# A nanobody against an invasion associated locus B family protein

An aspartate sits on a loop of the invasion associated locus B family protein from Methylobacterium tardum, with further aspartates on the strands to either side. This acidic patch is part of the site where a 113-residue nanobody is modelled to bind. Every structure here, and every gain or loss in binding, is a computational prediction that no measurement has confirmed.

Target sequence: MRLSFAASLALALLTPAAHAAEQLKDEAVTIGPWQVEATYKGQKFEHCVMSRETTDGMNVRFTRDADGLDLSMSSAKWKLGRGKSYPVELAAGTSVLKAEVAASGNGVSVPIKDDRFLKSLKLADSLEVRGEGSTIQVALDKSAAGLDRLESCYTKNLAPTETNPFVAPSKKP

Starting nanobody: EVQLVESGGGVVQPGGSLRLSCVASRIDYILLRVAWYRQTPGNQRDWLATIFMDGSTKYADSVKGRFTVSRDNAKNTVYLQMNSLRPEDTALYYCRDKVLDYWGQGTLVTVSS

Modelled complex:
Amino acid sequence: MRLSFAASLALALLTPAAHAAEQLKDEAVTIGPWQVEATYKGQKFEHCVMSRETTDGMNVRFTRDADGLDLSMSSAKWKLGRGKSYPVELAAGTSVLKAEVAASGNGVSVPIKDDRFLKSLKLADSLEVRGEGSTIQVALDKSAAGLDRLESCYTKNLAPTETNPFVAPSKKP
Amino acid sequence: EVQLVESGGGVVQPGGSLRLSCVASRIDYILLRVAWYRQTPGNQRDWLATIFMDGSTKYADSVKGRFTVSRDNAKNTVYLQMNSLRPEDTALYYCRDKVLDYWGQGTLVTVSS
């Protein structure tokens, strides 16, 4: 699974987390339980990530890329089919969003496309991911500051690729 | 283990159309969230469009109105319909499954008279 960052090979095997294998360390910021950082493939900017680990060992990541925001969650305790999906409700405060999580072995992911729900993620105390007979809770302490930093991380790394005075630089996807 | 496979590239005149396809190399892998990119020599890959599991789509401004991404879940295939092609659209086109970060090797599109 490419999500493991195993491309850092032997050096990555000696660290407690693959998070530290790349140029990302100079831009990583800790905001409460969240770490916000840019991810590069070589010298090419890829996306920004806001992540935490819960007390029960689940990793929670918000990834900001050109097509928007993605929520992913993983746990070594999970064994999920690859290429499967599961219907869920995402709840934050009074906002509820029906979605389908995509499964990838130890994890699931789901795009967050609704601006109202994004605002609720900043304001609510917790996120619930409600499946069939099971609910996962994720604390959202400091999520407003984390998600704001995540967006600025992304926009900062979209600096214009040319400085033509007759063409406005593109700053957003 | 899993690769995506693009097809449908080729040579077309300006103003023409092409339809690209993206499939998985393994029959047991279901395409979930698929994005299209393109790359010219010496440049980074540019994001073009994404189709989500629910069929909704997003497009880069540079291709809105000319390109359409769609999916056929029964065939486990994602398409990129490219209309009103311009010489600037000449590139290597990639599909990517963003859930598991699988890429294809690309299909070449050349727009020239």
């Amino acid at each position: 699974m490419r999500l493991s960052f195993a491309a850092s090979l032997a050096l990555a095997l000696l660290t407690p987390a693959a998070h530290a294998a790349e140029q990302l360390k100079d831009e990583a910021v800790t905001i409460g339980p969240w770490q916000v950082e840019a991810t590069y493939k070589g010298q090419k900017f890829e996306h920004c990530v806001m992540s935490r680990e819960t007390t029960d060992g689940m990793n929670v990541r918000f990834t900001r890329d050109a097509d928007g925001l993605d929520l992913s969650m993983s746990s070594a305790k999970w064994k999920l089919g690859r290429g499967k999906s599961y219907p869920v409700e995402l709840a934050a405060g009074t906002s509820v969003l029906k979605a389908e999580v995509a499964a990838s072995g130890n994890g699931v992911s789901v795009p967050i496309k609704d601006d109202r729900f994004l605002k609720s993620l900043k304001l609510a105390d917790s996120l619930e991911v409600r499946g069939e007979g099971s609910t996962i809770q994720v604390a959202l302490d400091k999520s407003a500051a984390g998600l704001d930093r995540l967006e600025s991380c992304y926009t900062k790394n979209l600096a214009p690729t040319e400085t033509n005075p007759f063409v406005a630089p593109s700053k957003k996807p | 283990e899993v690769q995506l496979v693009e097809s449908g590239g080729g040579v077309v005149q300006p103003g023409g159309s092409l339809r690209l396809s993206c499939v998985a190399s393994r029959i047991d892998y279901i395409l979930l969230r698929v994005a299209w990119y393109r790359q010219t020599p010496g440049n980074q890959r540019d994001w073009l469009a994404t189709i989500f599991m629910d069929g909704s789509t997003k497009y880069a401004d540079s291709v809105k109105g000319r390109f359409t991404v769609s999916r056929d879940n029964a065939k486990n295939t994602v398409y990129l319909q490219m209309n009103s092609l311009r010489p600037e659209d000449t590139a290597l086109y990639y599909c990517r499954d963003k859930v598991l970060d699988y890429w294809g090797q690309g299909t070449l599109v050349t727009v020239s008279s």

Numbering runs sequentially along each chain and follows no antibody scheme. The loop aspartate is the target's Asp67, flanked by Asp65 and Asp70. The target also presents Pro111 and Lys113 toward CDR2, and a surface around Gly83, Ala102 and Ser104 toward CDR1 and CDR3.

## K98T

Binder Lys98, in CDR3, forms salt bridges with target Asp65 and Asp67 and lies against the latter. For binding to the target, K98T is predicted to be very harmful, and the starting design remains the incumbent, the best design so far. The variant cannot be placed reliably on the target. Threonine is short and neutral, so it probably cannot stand in for an amine that reaches the carboxylates.

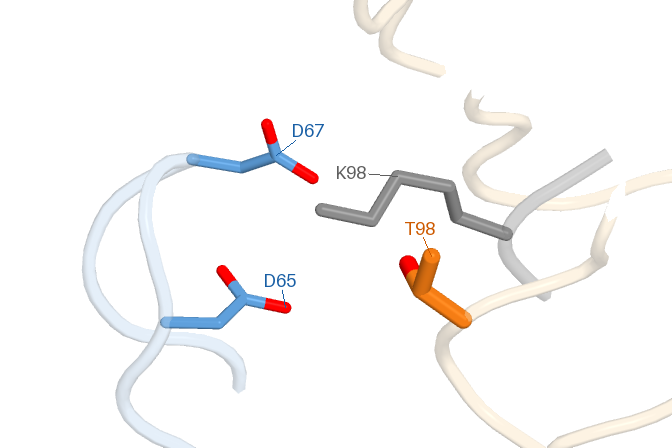
K98T beside target Asp65 and Asp67, with the old side chain in gray, the new one in orange and target residues in blue. Dashes in these pictures mark polar contacts in a single prediction; the text counts only contacts that most of the models share.

## M53L+L100F

In the binder, Met53 of CDR2 rests on target Glu100 and Ala102, and Leu100 of CDR3 on target Ser104. With M53L+L100F introduced, predicted affinity falls sharply, and neither replacement is kept. No dependable binding mode emerges. A branched leucine or a bulky ring may fit poorly, but their effects cannot be separated.

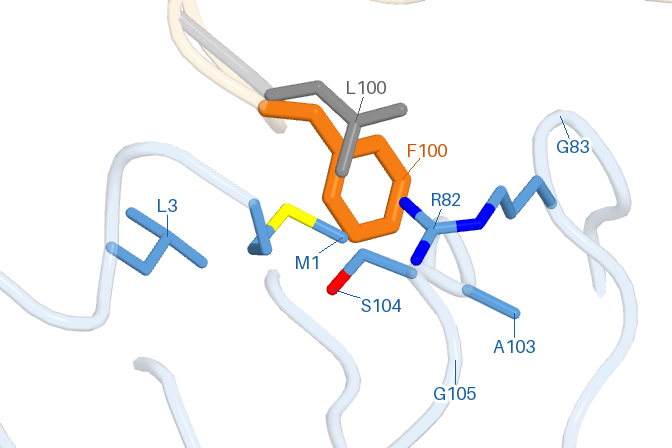
L100F overlaid on the incumbent's pose, near target Arg82, Gly83, Ala103 and Ser104.

## R33K

Binder Arg33, in CDR1, pairs with target Asp67 and Asp70 and leans on Asp70. If R33K is introduced, binding is predicted to weaken greatly, so arginine stays. The variant's position on the target is uncertain. Since lysine preserves the charge, the likely loss is the reach and hydrogen-bonding geometry of the guanidinium group.

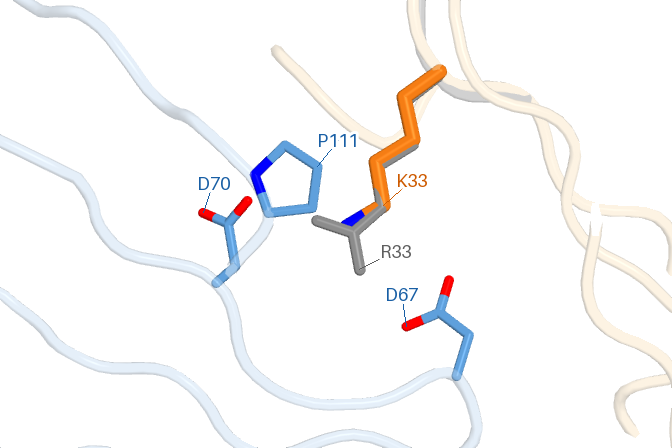
R33K overlaid on the incumbent's pose, with target Asp67, Asp70 and Pro111.

## F52V

The ring of binder Phe52, in CDR2, lies against target Pro111. When you put F52V into the binder, computed affinity drops steeply, and the incumbent stands. There is no trustworthy complex to inspect, but aromatic rings pair well with proline, and valine is probably too short to cover it.

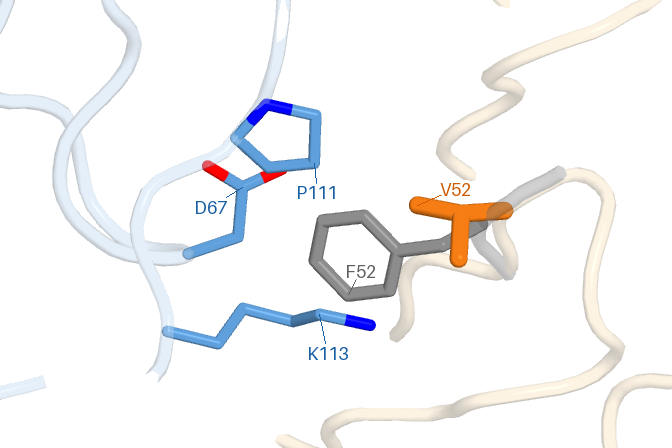
F52V overlaid on the incumbent's pose, with target Asp67, Pro111 and Lys113.

## K98Y

This variant puts tyrosine in place of binder Lys98, the partner of target Asp65 and Asp67. With K98Y, the binder is expected to bind far less tightly, so lysine is retained. The model settles on no convincing arrangement. Neither a small nor a large hydroxyl-bearing residue serves here, which suggests that the positive charge matters.

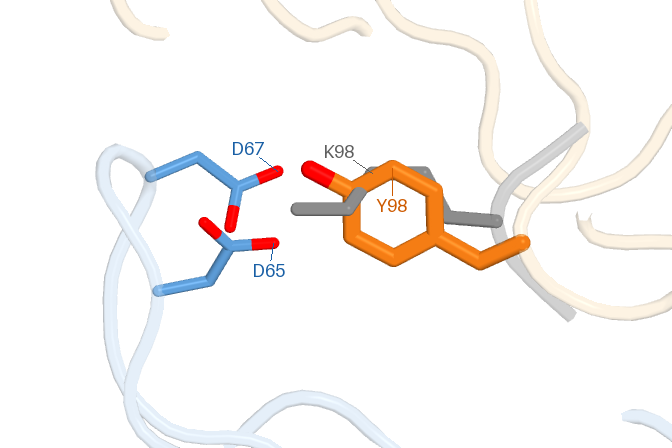
K98Y overlaid on the incumbent's pose, with target Asp65 and Asp67.

## L32N

Binder Leu32, in CDR1, sits against target Gly83 and Ala102. If L32N is made, the binder is predicted to bind better, and this variant becomes the incumbent. Asn32 only grazes target Ser85 and Ala102, so the contacts do not explain the gain. A compact polar side chain may simply be easier to accommodate here.

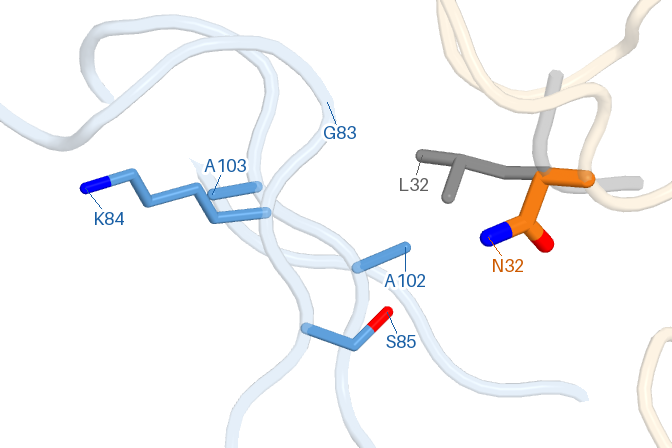
L32N near target Gly83, Lys84, Ser85 and Ala102.

## I30T+L100N

In the new incumbent, Ile30 of CDR1 has no persistent contact with the target, while Leu100 lies against target Arg82 and Ser104. For binding, I30T+L100N is predicted to be strongly beneficial, and both replacements are carried forward.

Binder Thr30 just brushes target Gly83. Asn100 preserves the leucine's packing and adds hydrogen bonds to target Arg82 and the backbone of Ala103. Elsewhere, binder Tyr29 settles on target Arg82, and binder Lys98 gains packing against target Asp67 as Trp47 loses it. An amide satisfying polar groups that leucine could only cover is a plausible explanation, although no variant isolates it.

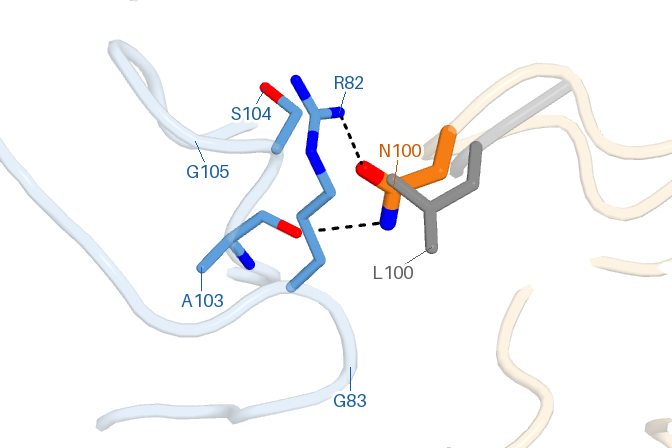
L100N among target Arg82, Gly83, Ala103 and Ser104.

## S56T+N100P

Binder Ser56, in CDR2, hydrogen-bonds to target Lys113, and binder Asn100 to target Arg82 and the Ala103 backbone. With S56T+N100P introduced, modelled affinity falls a long way, and the pair is dropped.

Thr56 keeps the bond to Lys113, whereas Pro100 touches target Arg82 and Ser104 without hydrogen bonding. The nanobody shifts: its Tyr102 now bonds to Arg82, but its Tyr29 leaves Arg82 and Gly83, and its Asp46 parts from target Lys44. Proline removes the amide and constrains the loop, making it the likelier cause, though threonine may contribute.

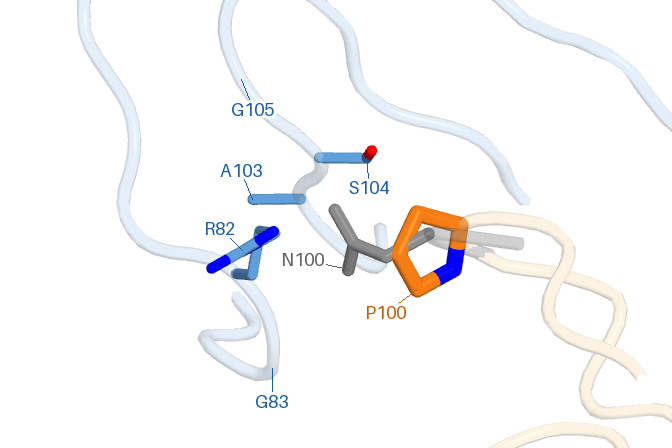
N100P among target Arg82, Gly83, Ala103 and Ser104.

## R33Y

At this stage, binder Arg33 forms a salt bridge with target Asp70. If R33Y is introduced, binding is expected to weaken, so the incumbent is unchanged. Tyr33 hydrogen-bonds to Asp70 and lies against it and target Pro111. The binder moves, its Lys98 loses the bridge to target Asp65, and its Arg45 approaches the like-charged target Lys41. A neutral hydrogen bond appears to be an incomplete substitute for the ion pair.

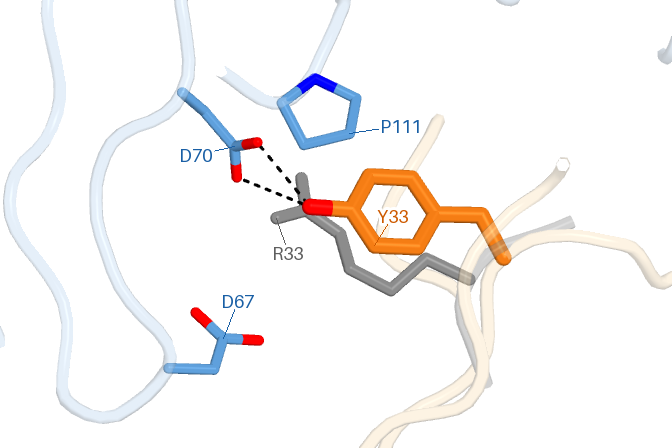
R33Y with target Asp67, Asp70 and Pro111.

## T30S+F52Y

Binder Thr30 makes glancing contact with target Gly83, and binder Phe52 rests on target Asp67 and Pro111. When you put T30S+F52Y into the binder, predicted affinity rises, giving a new incumbent.

Ser30 touches Gly83 just as lightly, while Tyr52 lies against Pro111 and target Lys113. Binder Arg33 gains a hydrogen bond to target Ser109 and packing against Val110 and Pro111, although the bridge from binder Asp46 to target Lys44 is lost. Tyrosine may seat the binder better along this strand, but the gain belongs to the pair.

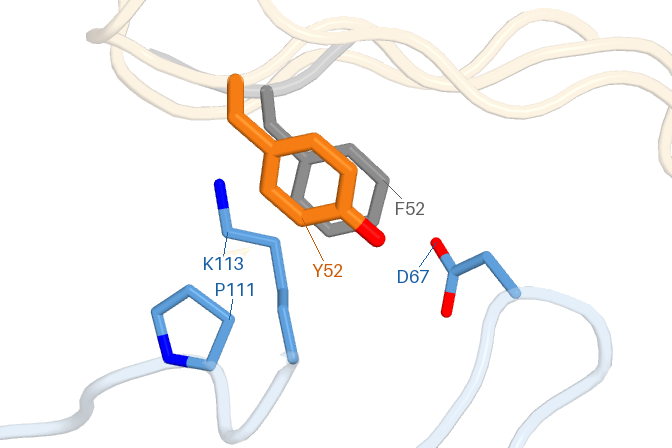
F52Y with target Asp67, Pro111 and Lys113.

## N32L+R33G

Binder Asn32 skims target Ser85 and Ala102, while its neighbour Arg33 engages target Asp70, Ser109, Val110 and Pro111. With N32L+R33G, the binder is expected to bind much less tightly, and neither replacement survives.

Leu32 returns to target Gly83 and Ala102, but Gly33 holds no lasting contact. In CDR3, Lys98 loses target Asp65, and Asn100 loses its bond to the target's Ala103 backbone. Removing the arginine probably does much of the damage, though leucine has already proved less favorable than asparagine at position 32.

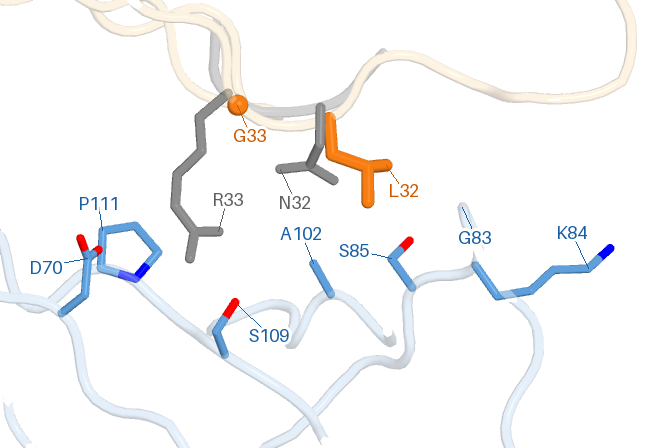
N32L+R33G with target Asp70, Gly83, Ser85, Ala102, Ser109 and Pro111.

## N32Y+Y52F

Here the replacements fall on binder Asn32, lightly touching target Ser85 and Ala102, and binder Tyr52, against target Pro111 and Lys113. If N32Y+Y52F is made, the binder is predicted to bind far worse, so the incumbent holds.

Tyr32 spreads over target Gly83, Lys84, Ser85 and Ala102 and bonds to the Gly83 backbone, while Phe52 rests on target Asp67 and Pro111 again. The binder repositions, and its Arg33 regains Asp67 but leaves the strand from Ser109 to Pro111. The larger residue at 32 may make its contacts at the expense of the overall fit, and losing the hydroxyl at 52 may add to the cost.

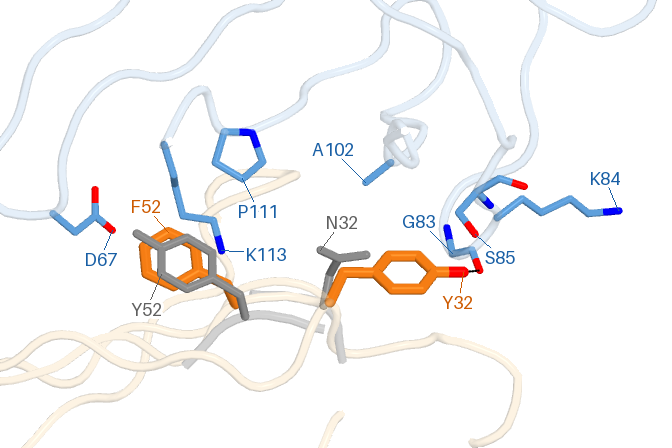
N32Y+Y52F with target Asp67, Gly83, Ser85, Ala102, Pro111 and Lys113.

## K98P+V99L

In CDR3, Lys98 bridges target Asp65 and Asp67, and Val99 sits on target Ala102. For binding, K98P+V99L is computed to be severely harmful, and the pair is discarded. No reliable complex results. Losing the charge fits the other outcomes at position 98, and proline may also distort the loop. The leucine's own effect is unknown.

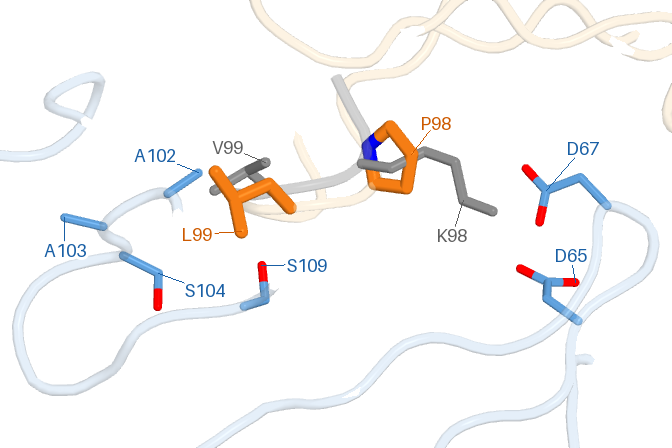
K98P+V99L overlaid on the incumbent's pose, with target Asp65, Asp67, Ala102 and Ser104.

## T50N

Binder Thr50, in CDR2, both hydrogen-bonds to target Asp67 and nestles against it. With T50N introduced, predicted affinity falls heavily, and threonine stays. The variant's placement is too uncertain to read contacts from. Asparagine can also donate hydrogen bonds, so threonine's branched shape and the position of its hydroxyl are probably what count.

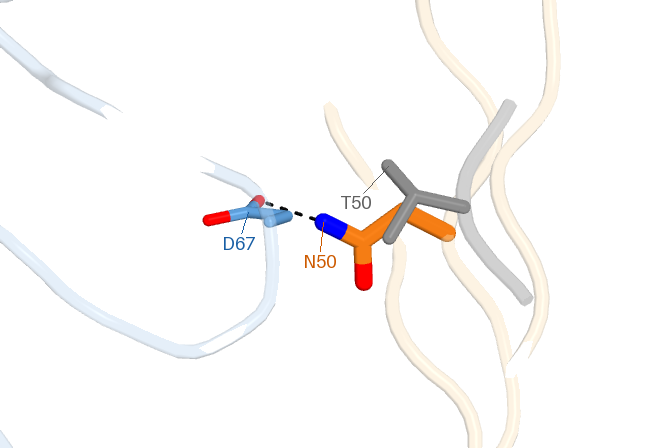
T50N beside target Asp67.

## N100V+Y102Q

Binder Asn100 bonds to target Arg82 and the Ala103 backbone, while Tyr102, also in CDR3, only just reaches Arg82. If N100V+Y102Q is introduced, binding is predicted to weaken, and the incumbent is kept. Val100 merely brushes target Arg82 and Ser104, Gln102 finds no stable partner, and binder Arg33 slips off target Val110. The missing amide is a reasonable explanation, though the lost ring may matter too.

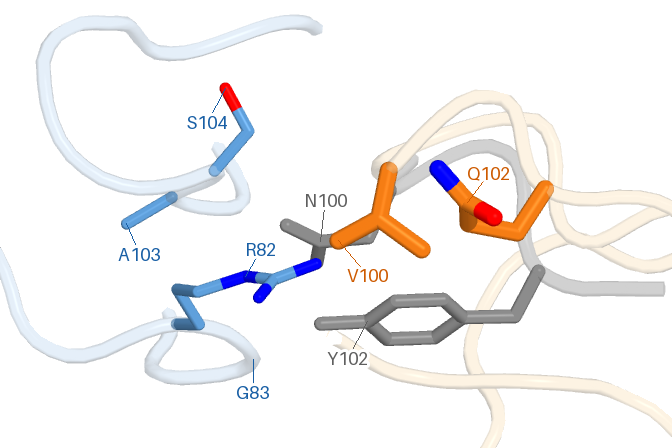
N100V+Y102Q with target Arg82, Gly83, Ala103 and Ser104.

## I30S+L32N+F52Y+L100N

The best design overall is the incumbent established by T30S+F52Y. It differs from the start by I30S+L32N+F52Y+L100N and is predicted to bind far better, with a confidently modelled interface.

Final nanobody: EVQLVESGGGVVQPGGSLRLSCVASRIDYSLNRVAWYRQTPGNQRDWLATIYMDGSTKYADSVKGRFTVSRDNAKNTVYLQMNSLRPEDTALYYCRDKVNDYWGQGTLVTVSS

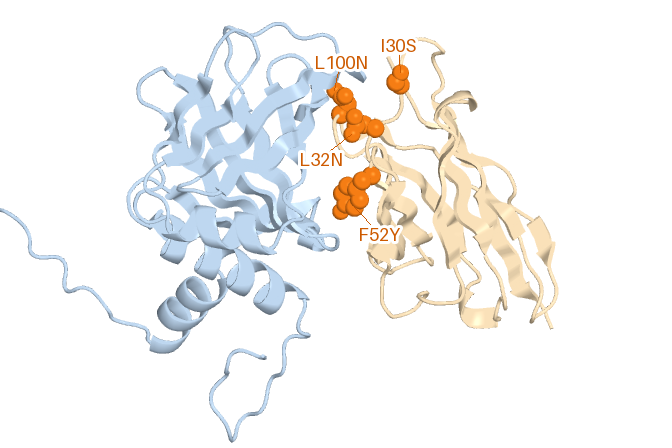
The whole final complex, with the target in pale blue, the binder in pale orange and the side chains that differ from the start as orange spheres.

## What this target wants from a binder

The predictions favor long, positive side chains at the acidic patch: binder Lys98 for target Asp65 and Asp67, and binder Arg33 for target Asp70, where even lysine falls short. In CDR2, they favor threonine at 50 against target Asp67 and an aromatic ring at 52 over target Pro111, with tyrosine preferred when accompanied by Ser30. Binder Asp54 and Ser56 meet target Lys113, and binder Arg96 meets target Asp65, though none is tested alone.

Around target Arg82, Gly83 and Ala103, the predictions favor compact polar residues: asparagine at binder position 32 and, on the evidence of paired replacements, at 100. They argue against neutralizing 98 or 33, shrinking the ring at 52, and exchanging Thr50 for an amide. Less certainly, because those replacements come in pairs, they also argue against a bulky ring at 32 and against proline or hydrophobic residues at 100.